The target was Leucine rich repeat containing 74B from Elapidae, possibly a single domain of it.

Target sequence: MKDSELTVKHRGLSPKAAKALALSLTSNTSIVKLNLSDNGLDGNGAIAMAEMLKENCYISELDLSENRVGIKGAEALSAVLRENPVLVTVKLSGNELNDRAAIYLADALVTNQKVEHLDLSHNMLGQPAGEALGVAMAENVGLKKLDLSWNNFRGQGAVAVAKGLGVGKGTRFESFPEG

Starting minibinder sequence: MRRRIIRLRFRLRSGGRIDLRIEIEDDEDDEDIVVVEFRFRPNDDDDEDKALIRELAEAISEAFPNAKTPIRIIRL

In silico complex, binder last:
């Protein structure tokens, strides 16, 4: 068992239990990968994790997939992403995220250049999310992989992503490549 | 090593599926290299699928006017 990874999957962690875990992780320096997928965190559990991540500078991989994170959780996580310098991989698959949640995340990606992999698959993202994320991708130079599979994009959402990429380029936002 | 990948999988109104992968890679001369792969199973009689693919290709071409790599279409 690797000391640097903490996995608690399929355990039914409540938001209250998630808060207790977050408090214990706030000063932890050894955990680099945190996997809490398929629990009962909901928005309040996600907020507790976001508060911990304001202080924890060691966790670089976070998996909150299948936790009903919702809009409130997405807003809290997005606020953290603007300031957190260490998160590289963020998985939010299957979290009931709608277009508003995606817009919070897209806004954070304009600022955050450290996250390299973002998984938003299996949510409820549609045309407005596609457009916002496309614009963000045109400006963001750090993100290497964005997974938007199995959302509500259909044909119109896919076009919205492409159109967002075009709008971002047309506004002449300059990006600074990493490295 | 400045490669970015956007991946979308979604269902068409026709019932078909598209697996879309957009790879964006900057070279040393500040030119974008854009590879777009459509892997899809169309509904043979659905003109909306054809129009969507054309509209998407146009949008990507407008976003990356200096791209050197052509769009690859893979029918299943």
């Amino acid at each position: 068992m690797k000391d640097s990874e903490l996995t608690v999957k399929h355990r039914g962690l409540s938001p209250k239990a998630a808060k207790a875990l977050a408090l214990s992780l706030t000063s932890n320096t050894s955990i680099v990968k945190l996997n809490l997928s398929d629990n009962g965190l909901d928005g309040n559990g996600a907020i507790a994790m976001a508060e911990m991540l304001k202080e924890n500078c060691y966790i670089s991989e976070l998996d909150l997939s299948e936790n009903r994170v919702g809009i409130k959780g997405a807003e809290a996580l997005s606020a953290v992403l603007r300031e957190n310098p260490v998160l590289v991989t963020v998985k939010l698959s299957g979290n009931e995220l709608n277009d508003r949640a995606a817009i919070y995340l897209a806004d954070a990606l304009v600022t955050n250049q450290k996250v390299e992999h973002l998984d938003l698959s299996h949510n409820m993202l549609g045309q407005p999310a596609g457009e916002a994320l496309g614009v963000a991708m045109a400006e963001n130079v750090g993100l290497k992989k964005l997974d938007l599979s199995w959302n509500n994009f259909r044909g119109q959402g896919a076009v919205a992503v492409a159109k967002g990429l075009g709008v971002g380029k047309g506004t002449r936002f300059e990006s600074f490549p990493e490295g | 090593m400045r490669r970015r990948i956007i991946r979308l999988r979604f269902r068409l109104r026709s019932g078909g599926r598209i697996d879309l992968r957009i790879e964006i890679e900057d070279d040393e001369d500040d030119e974008d290299i854009v590879v777009v792969e459509f892997r899809f199973r169309p509904n043979d009689d659905d003109d909306e699928d054809k129009a969507l693919i054309r509209e998407l290709a146009e949008a990507i071409s407008e976003a990356f006017p200096n791209a050197k790599t052509p769009i690859r279409i893979i029918r299943l």

All structures and outcomes described here were computed, and none was measured.

The first step was A59I, in the binder's first helix. The starting design had no reliable placement on the target, so A59 had no assignable partners. The modelled interaction got weaker. The variant could not be placed reliably either, leaving no contacts to explain the decline, and the starting design remained the reference, the best design so far.

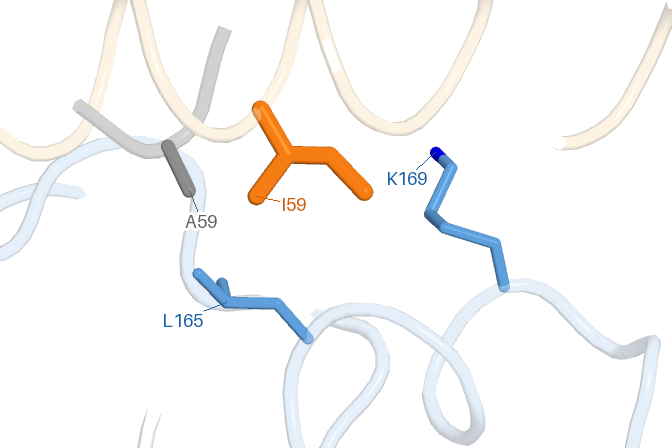
The A59I swap near target L165 and K169, with the old binder laid onto the new pose, the old side chain in gray, the new one in orange and target residues in blue. The close-ups each come from a single predicted structure, whose polar contacts are dashed; the description keeps to bonds found in a majority of the models.

The second step, I5E, put an acid in the binder's first strand, where the isoleucine likewise had no defined contacts. The modelled interaction became much stronger, and this design became the reference. The binder now took a definite position, with the backbone of E5 hydrogen-bonded to that of target K144 and L146, as in the pairing of β-strands. Isoleucine can make such bonds too, so the benefit probably lay in the side chain: a negative charge near target K144 and K145 may have favored this alignment of the strands.

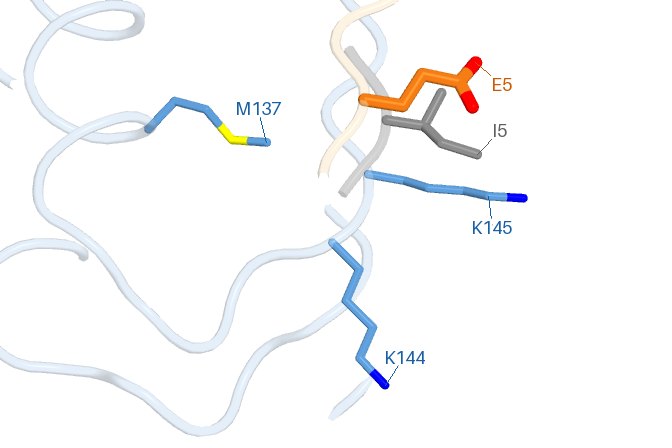
The I5E swap with target M137, K144 and K145.

The third step combined R7H and L8F in the same strand. Binder R7 had paired its backbone with target L146 and L148 and rested against D147, while binder L8 had touched target L148, F153 and A158. With both swaps the modelled interaction was far weaker, and the pair was dropped. No dependable binding arrangement remained. Loss of the arginine near an acid or the added bulk of the ring could have been responsible, and this step alone could not separate them.

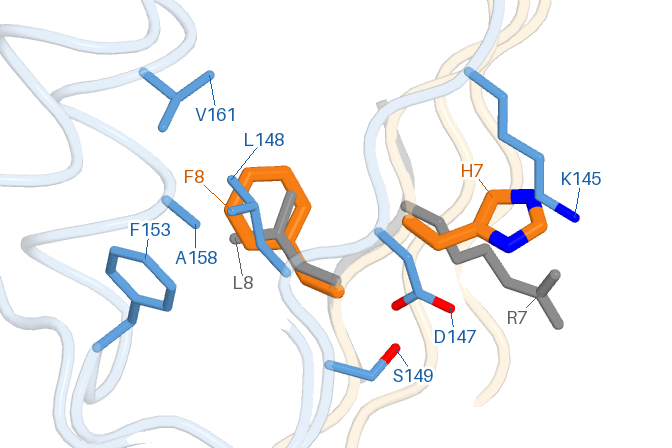
The R7H and L8F swaps with target K145, D147, L148, F153 and A158.

In the fourth step the swap was R9I. Binder R9, further along the first strand, had formed a salt bridge with target D147, hydrogen-bonded to S149 and W150, and lain against both. The strength of the modelled interaction was essentially unchanged, and the reference kept its arginine. Isoleucine preserved the backbone bonds and the packing, but the salt bridge and the side-chain bond to target S149 disappeared, as did the contact of binder R7 with target D147. In this setting, a β-branched residue well suited to strands apparently made up for those losses.

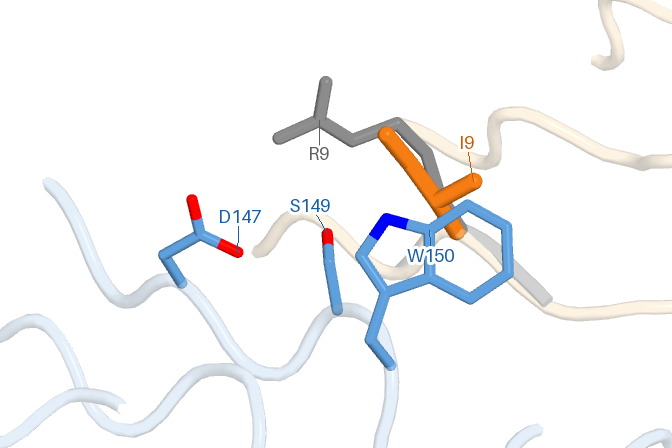
The R9I swap with target D147, S149 and W150.

The fifth step, R4Y, replaced a first-strand arginine that had hydrogen-bonded to the backbone of target M137 and N140 and touched M137, L143 and K144. The modelled interaction strengthened, and Y4 was carried forward. The tyrosine lay against target M137 and K144, while binder R2 gained hydrogen bonds to the backbone of target M137, A138 and N140. A division of labor seemed likely, with the ring covering nonpolar surface and R2 taking over the polar role. The gain came even though binder I24 and L56 lost touch with target L165 and V159, respectively.

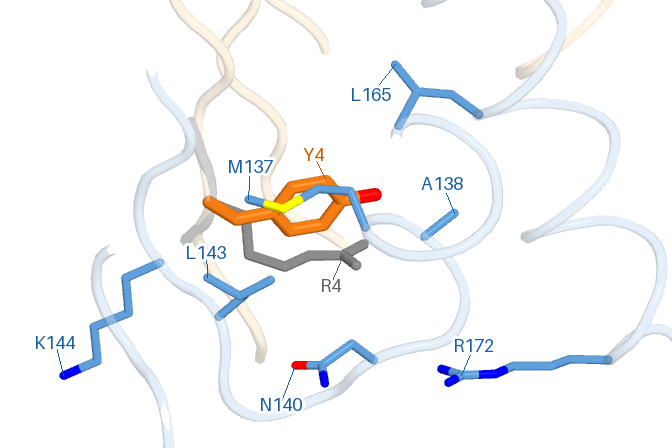
The R4Y swap with target M137, A138, N140, L143 and K144.

The sixth step was R9F, at the binder arginine that bridged to target D147 and engaged S149 and W150. A large weakening of the modelled interaction followed, so the reference stood. The binder no longer had a trustworthy placement. Since isoleucine had been tolerated earlier, the missing charge was not clearly the whole cause; the ring may have fitted poorly, or the design may have come to depend more on R9.

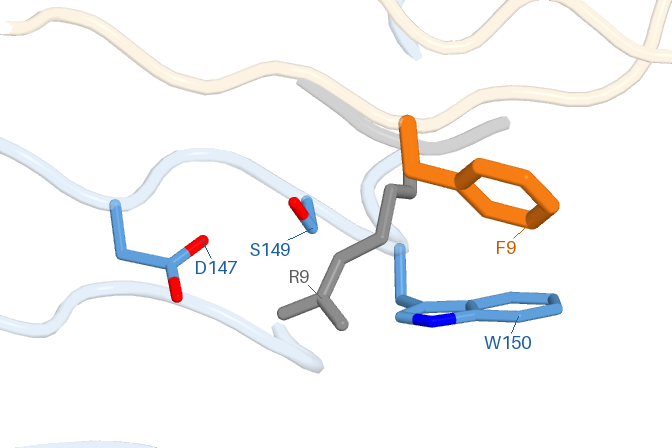
The R9F swap with target D147, S149 and W150.

The seventh step paired L8F with V36L. Binder L8 had sat against target L148, F153 and A158, whereas V36, in the binder's third strand, had no lasting contact with the target. The modelled interaction grew stronger, and both swaps entered the reference. F8 kept the leucine's partners and also reached target G157 and V161, while L36 still made no consistent contact. Binder Y4 gained target L165 as binder I6 lost it, binder D26 formed a salt bridge with target K169, and binder R2 released target A138. Fuller coverage of a hydrophobic patch by the ring was a plausible reason, though L36 may have contributed through the binder's own fold.

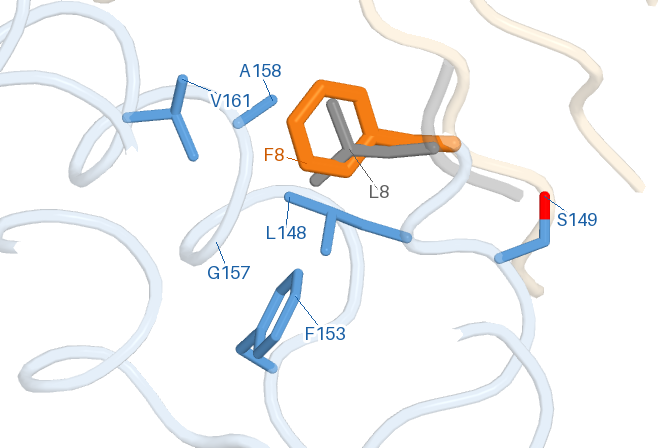
The L8F swap with target L148, F153, G157, A158 and V161.

The eighth step, I60L, changed the branching of a side chain in the binder's first helix that touched target A162. The modelled interaction weakened sharply, and I60 was retained. Leucine still touched target A162, but binder F8 lost target G157, while binder I6 and R11 picked up target L165 and W150, respectively. These small shifts did not explain so large an effect. The new shape may have altered how the helix sat against the binder's sheet.

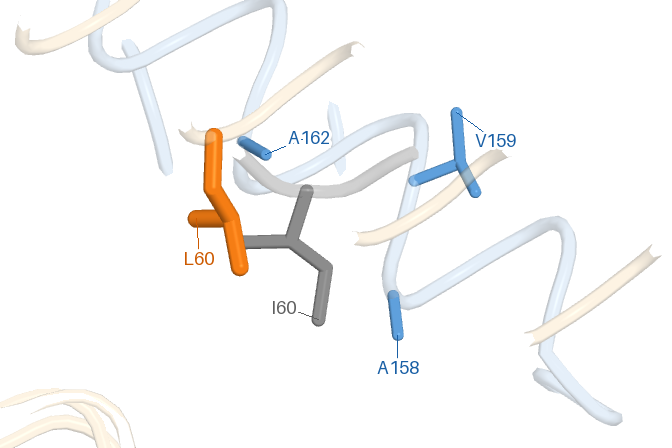
The I60L swap with target A158, V159 and A162.

The ninth step made the R7H swap alone. Binder R7 had paired with the backbone of target L146 and L148 and leaned on D147, with its charge close to the like charge of target K145. The result was a much weaker modelled interaction, and the swap was discarded. The complex lost its well-defined arrangement. Any relief from repulsion was apparently worth less than a long, positive side chain beside target D147. This also suggested that R7H had caused the decline in the third step.

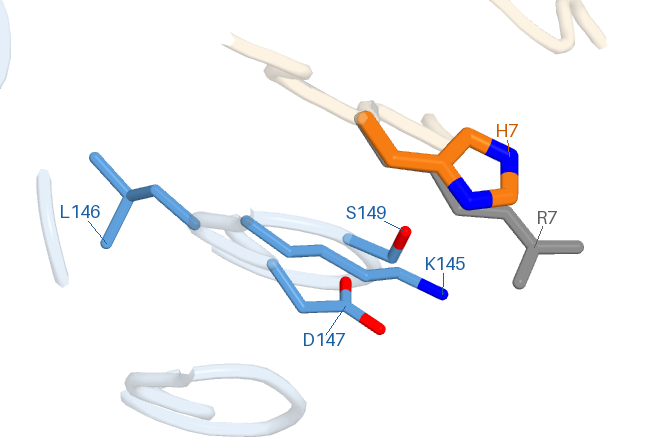
The R7H swap with target K145, L146, D147 and S149.

In the tenth step, Y4I replaced the binder ring that lay against target M137, K144 and L165. The modelled interaction got weaker, leaving the reference as it was. Isoleucine touched target M137, L143 and K144 but not L165, which binder I24 now contacted. Along the strand, binder R2 lost its bond to target M137, binder E5 its packing against target K145, and binder I6 its contact with target V161. The tyrosine therefore seemed to help seat its neighbors.

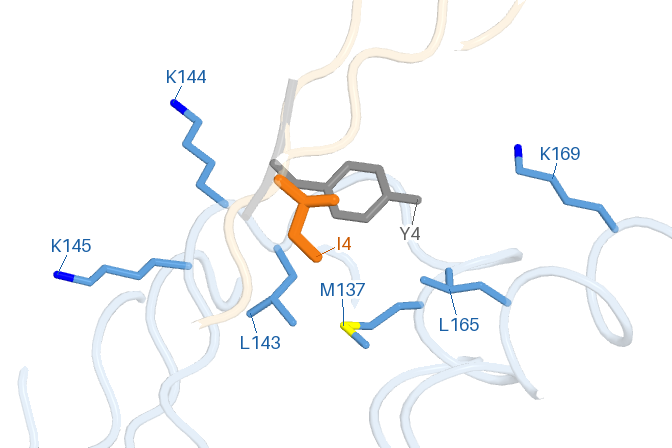
The Y4I swap with target M137, L143, K144, K145 and L165.

The eleventh step joined Y4I to I24Y. Binder Y4 had spanned target M137, K144 and L165, while I24, in the binder's second strand, had only grazed target L165. Relative to the reference the modelled interaction weakened, and neither swap was kept. I4 met target L143, K144 and L165, and Y24 met target L165 and K169. Binder A63 and F64 also reached target K163 and G166, respectively. However, binder R2 lost its bond to target L143, and binder E5 and I6 lost packing against target K145 and M137. Added contact with the target's helix apparently did not offset a loosened first strand.

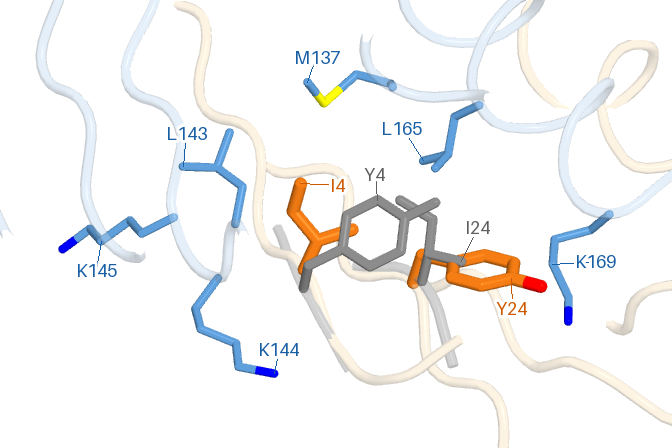
The Y4I and I24Y swaps with target M137, L143, K144, L165 and K169.

The twelfth step combined Y4I and R7H, replacing the tyrosine on target M137, K144 and L165 and the arginine alongside target L146, D147 and L148. The modelled interaction came out far weaker, and the reference was unchanged. I4 touched target M137, L143 and K144. H7 kept the backbone pairing, extended it to target S149 and still touched D147. Yet binder R2 and R9 lost hydrogen bonds to target L143 and S149, respectively, and binder E5 no longer lay against target K145. Each swap had been unfavorable alone, so both probably contributed.

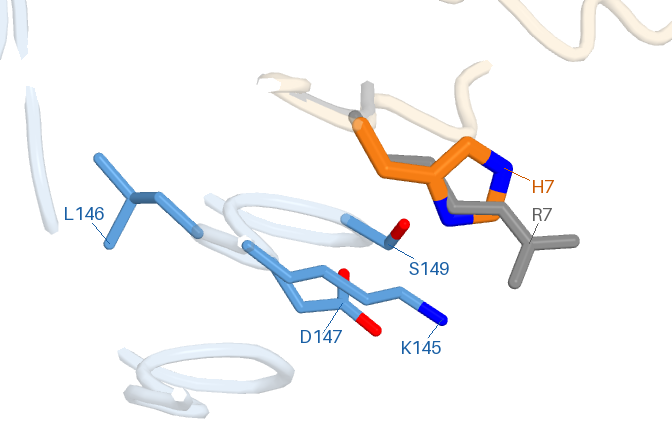
The R7H swap of this pair with target K145, L146, D147 and S149.

The thirteenth step was R2Y, near the start of the binder's first strand. The arginine had hydrogen-bonded to the backbone of target M137, N140 and L143 and rested on V141. The swap greatly weakened the modelled interaction and was not adopted. No reliable placement was found. A guanidinium group can donate hydrogen bonds to several backbone carbonyls at once, a role that the tyrosine hydroxyl probably could not fill.

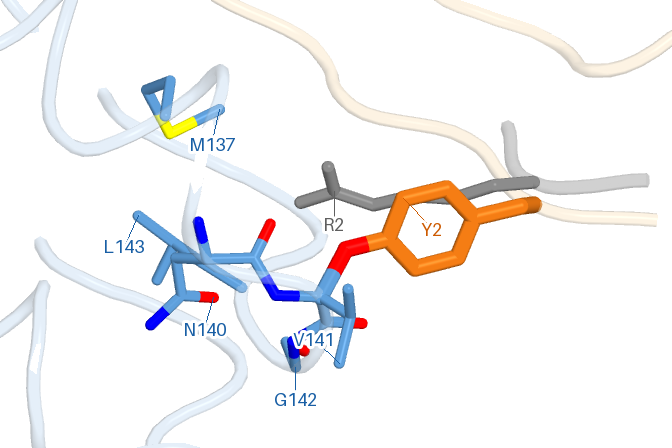
The R2Y swap with target M137, N140, V141, G142 and L143.

The fourteenth step applied R9I to the current reference, where binder R9 still bridged to target D147 and engaged S149 and W150. The modelled interaction became much weaker, so R9 stayed. Isoleucine again kept the backbone bonds and packing while losing the salt bridge and side-chain hydrogen bond, and binder F8 lost target G157. The same swap had been neutral before Y4, F8 and L36 were present. The contacts did not fully explain the difference, but tolerance at this position appeared to depend on the rest of the binder.

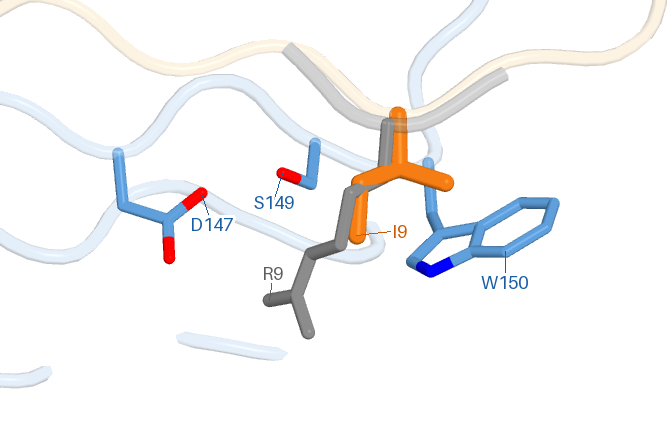
The R9I swap beside target D147, S149 and W150.

The fifteenth step, R2K, put lysine in place of the binder arginine that bonded to the backbone of target M137, N140 and L143. The modelled interaction was greatly weakened, and the reference kept R2. As with tyrosine, the binder had no settled position. Positive charge alone was apparently insufficient, which pointed to the flat, branched hydrogen-bonding group of arginine as the feature this loop favored.

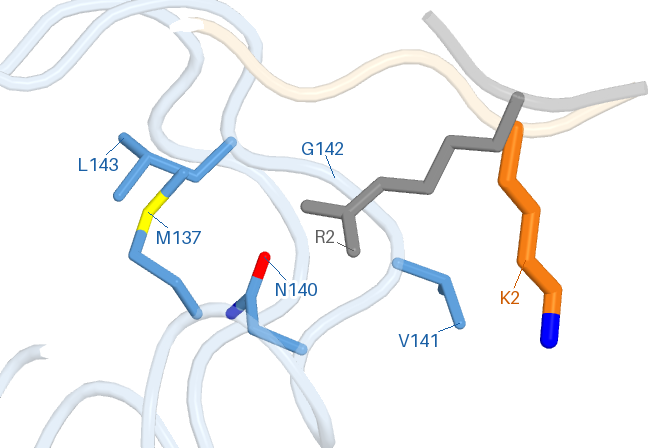
The R2K swap with target M137, N140, V141, G142 and L143.

The sixteenth step was E5L. Binder E5 had paired its backbone with target K144 and L146, and had both lain against target K145 and formed a salt bridge with it. A far weaker modelled interaction resulted, and the swap was rejected. With leucine here, as with the original isoleucine, the binder could not be placed with confidence. This supported the inference that the charge pair helped align the strands.

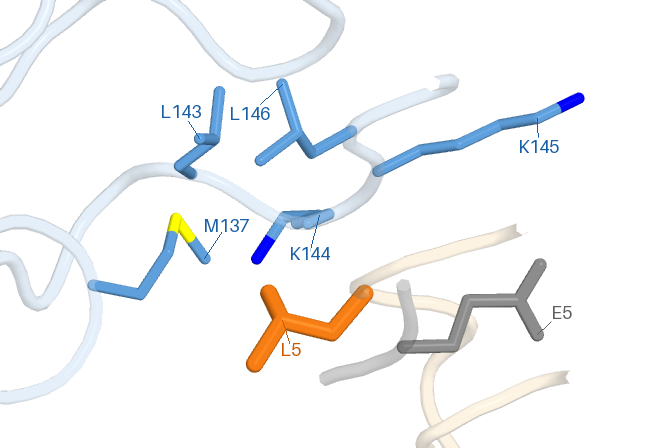
The E5L swap with target M137, L143, K144, K145 and L146.

The best design overall came from the seventh step. It carried R4Y, I5E, L8F and V36L, and its modelled interaction was much stronger than that of the start, with a confidently predicted interface.

Final minibinder sequence: MRRYEIRFRFRLRSGGRIDLRIEIEDDEDDEDIVVLEFRFRPNDDDDEDKALIRELAEAISEAFPNAKTPIRIIRL

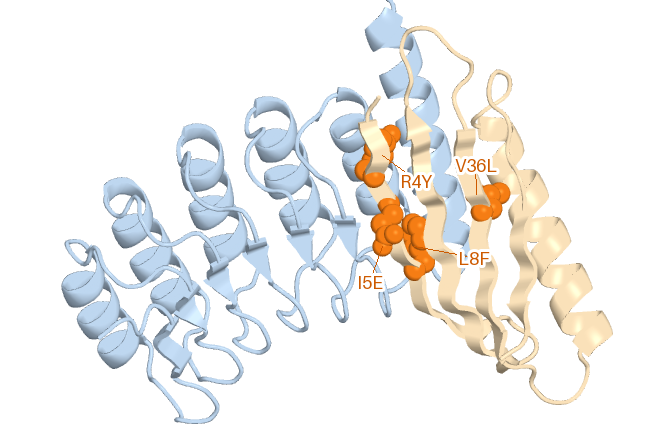
The whole final complex, with the target in pale blue, the binder in pale orange and the side chains that differ from the start as orange spheres.

The predictions favored a binder whose first strand paired with the target's backbone from K144 to W150 and carried matching polar side chains. These were glutamate at binder position 5 for target K145, arginines at positions 7 and 9 beside target D147, and arginine at position 2 for the backbone of target M137, N140 and L143.

Between them, the predictions favored aromatic and nonpolar residues: tyrosine at binder position 4 across target M137, K144 and L165, and phenylalanine at position 8, adopted together with L36, on the patch around target L148, F153 and V161. Binder I60 met target A162. Other binder residues took part but were never varied: I6, F10, L56 and F64 added packing, R11 made a hydrogen bond with target R154, and D26 and D32 formed salt bridges with target K169, D26 also reaching target R172.

The predictions disfavored isoleucine or leucine at binder position 5, lysine or tyrosine at 2, isoleucine at 4, histidine at 7, leucine at 60 and, in the later references, hydrophobic residues at 9. They also weighed against gaining contact with the target's helix at the expense of the first strand's fit.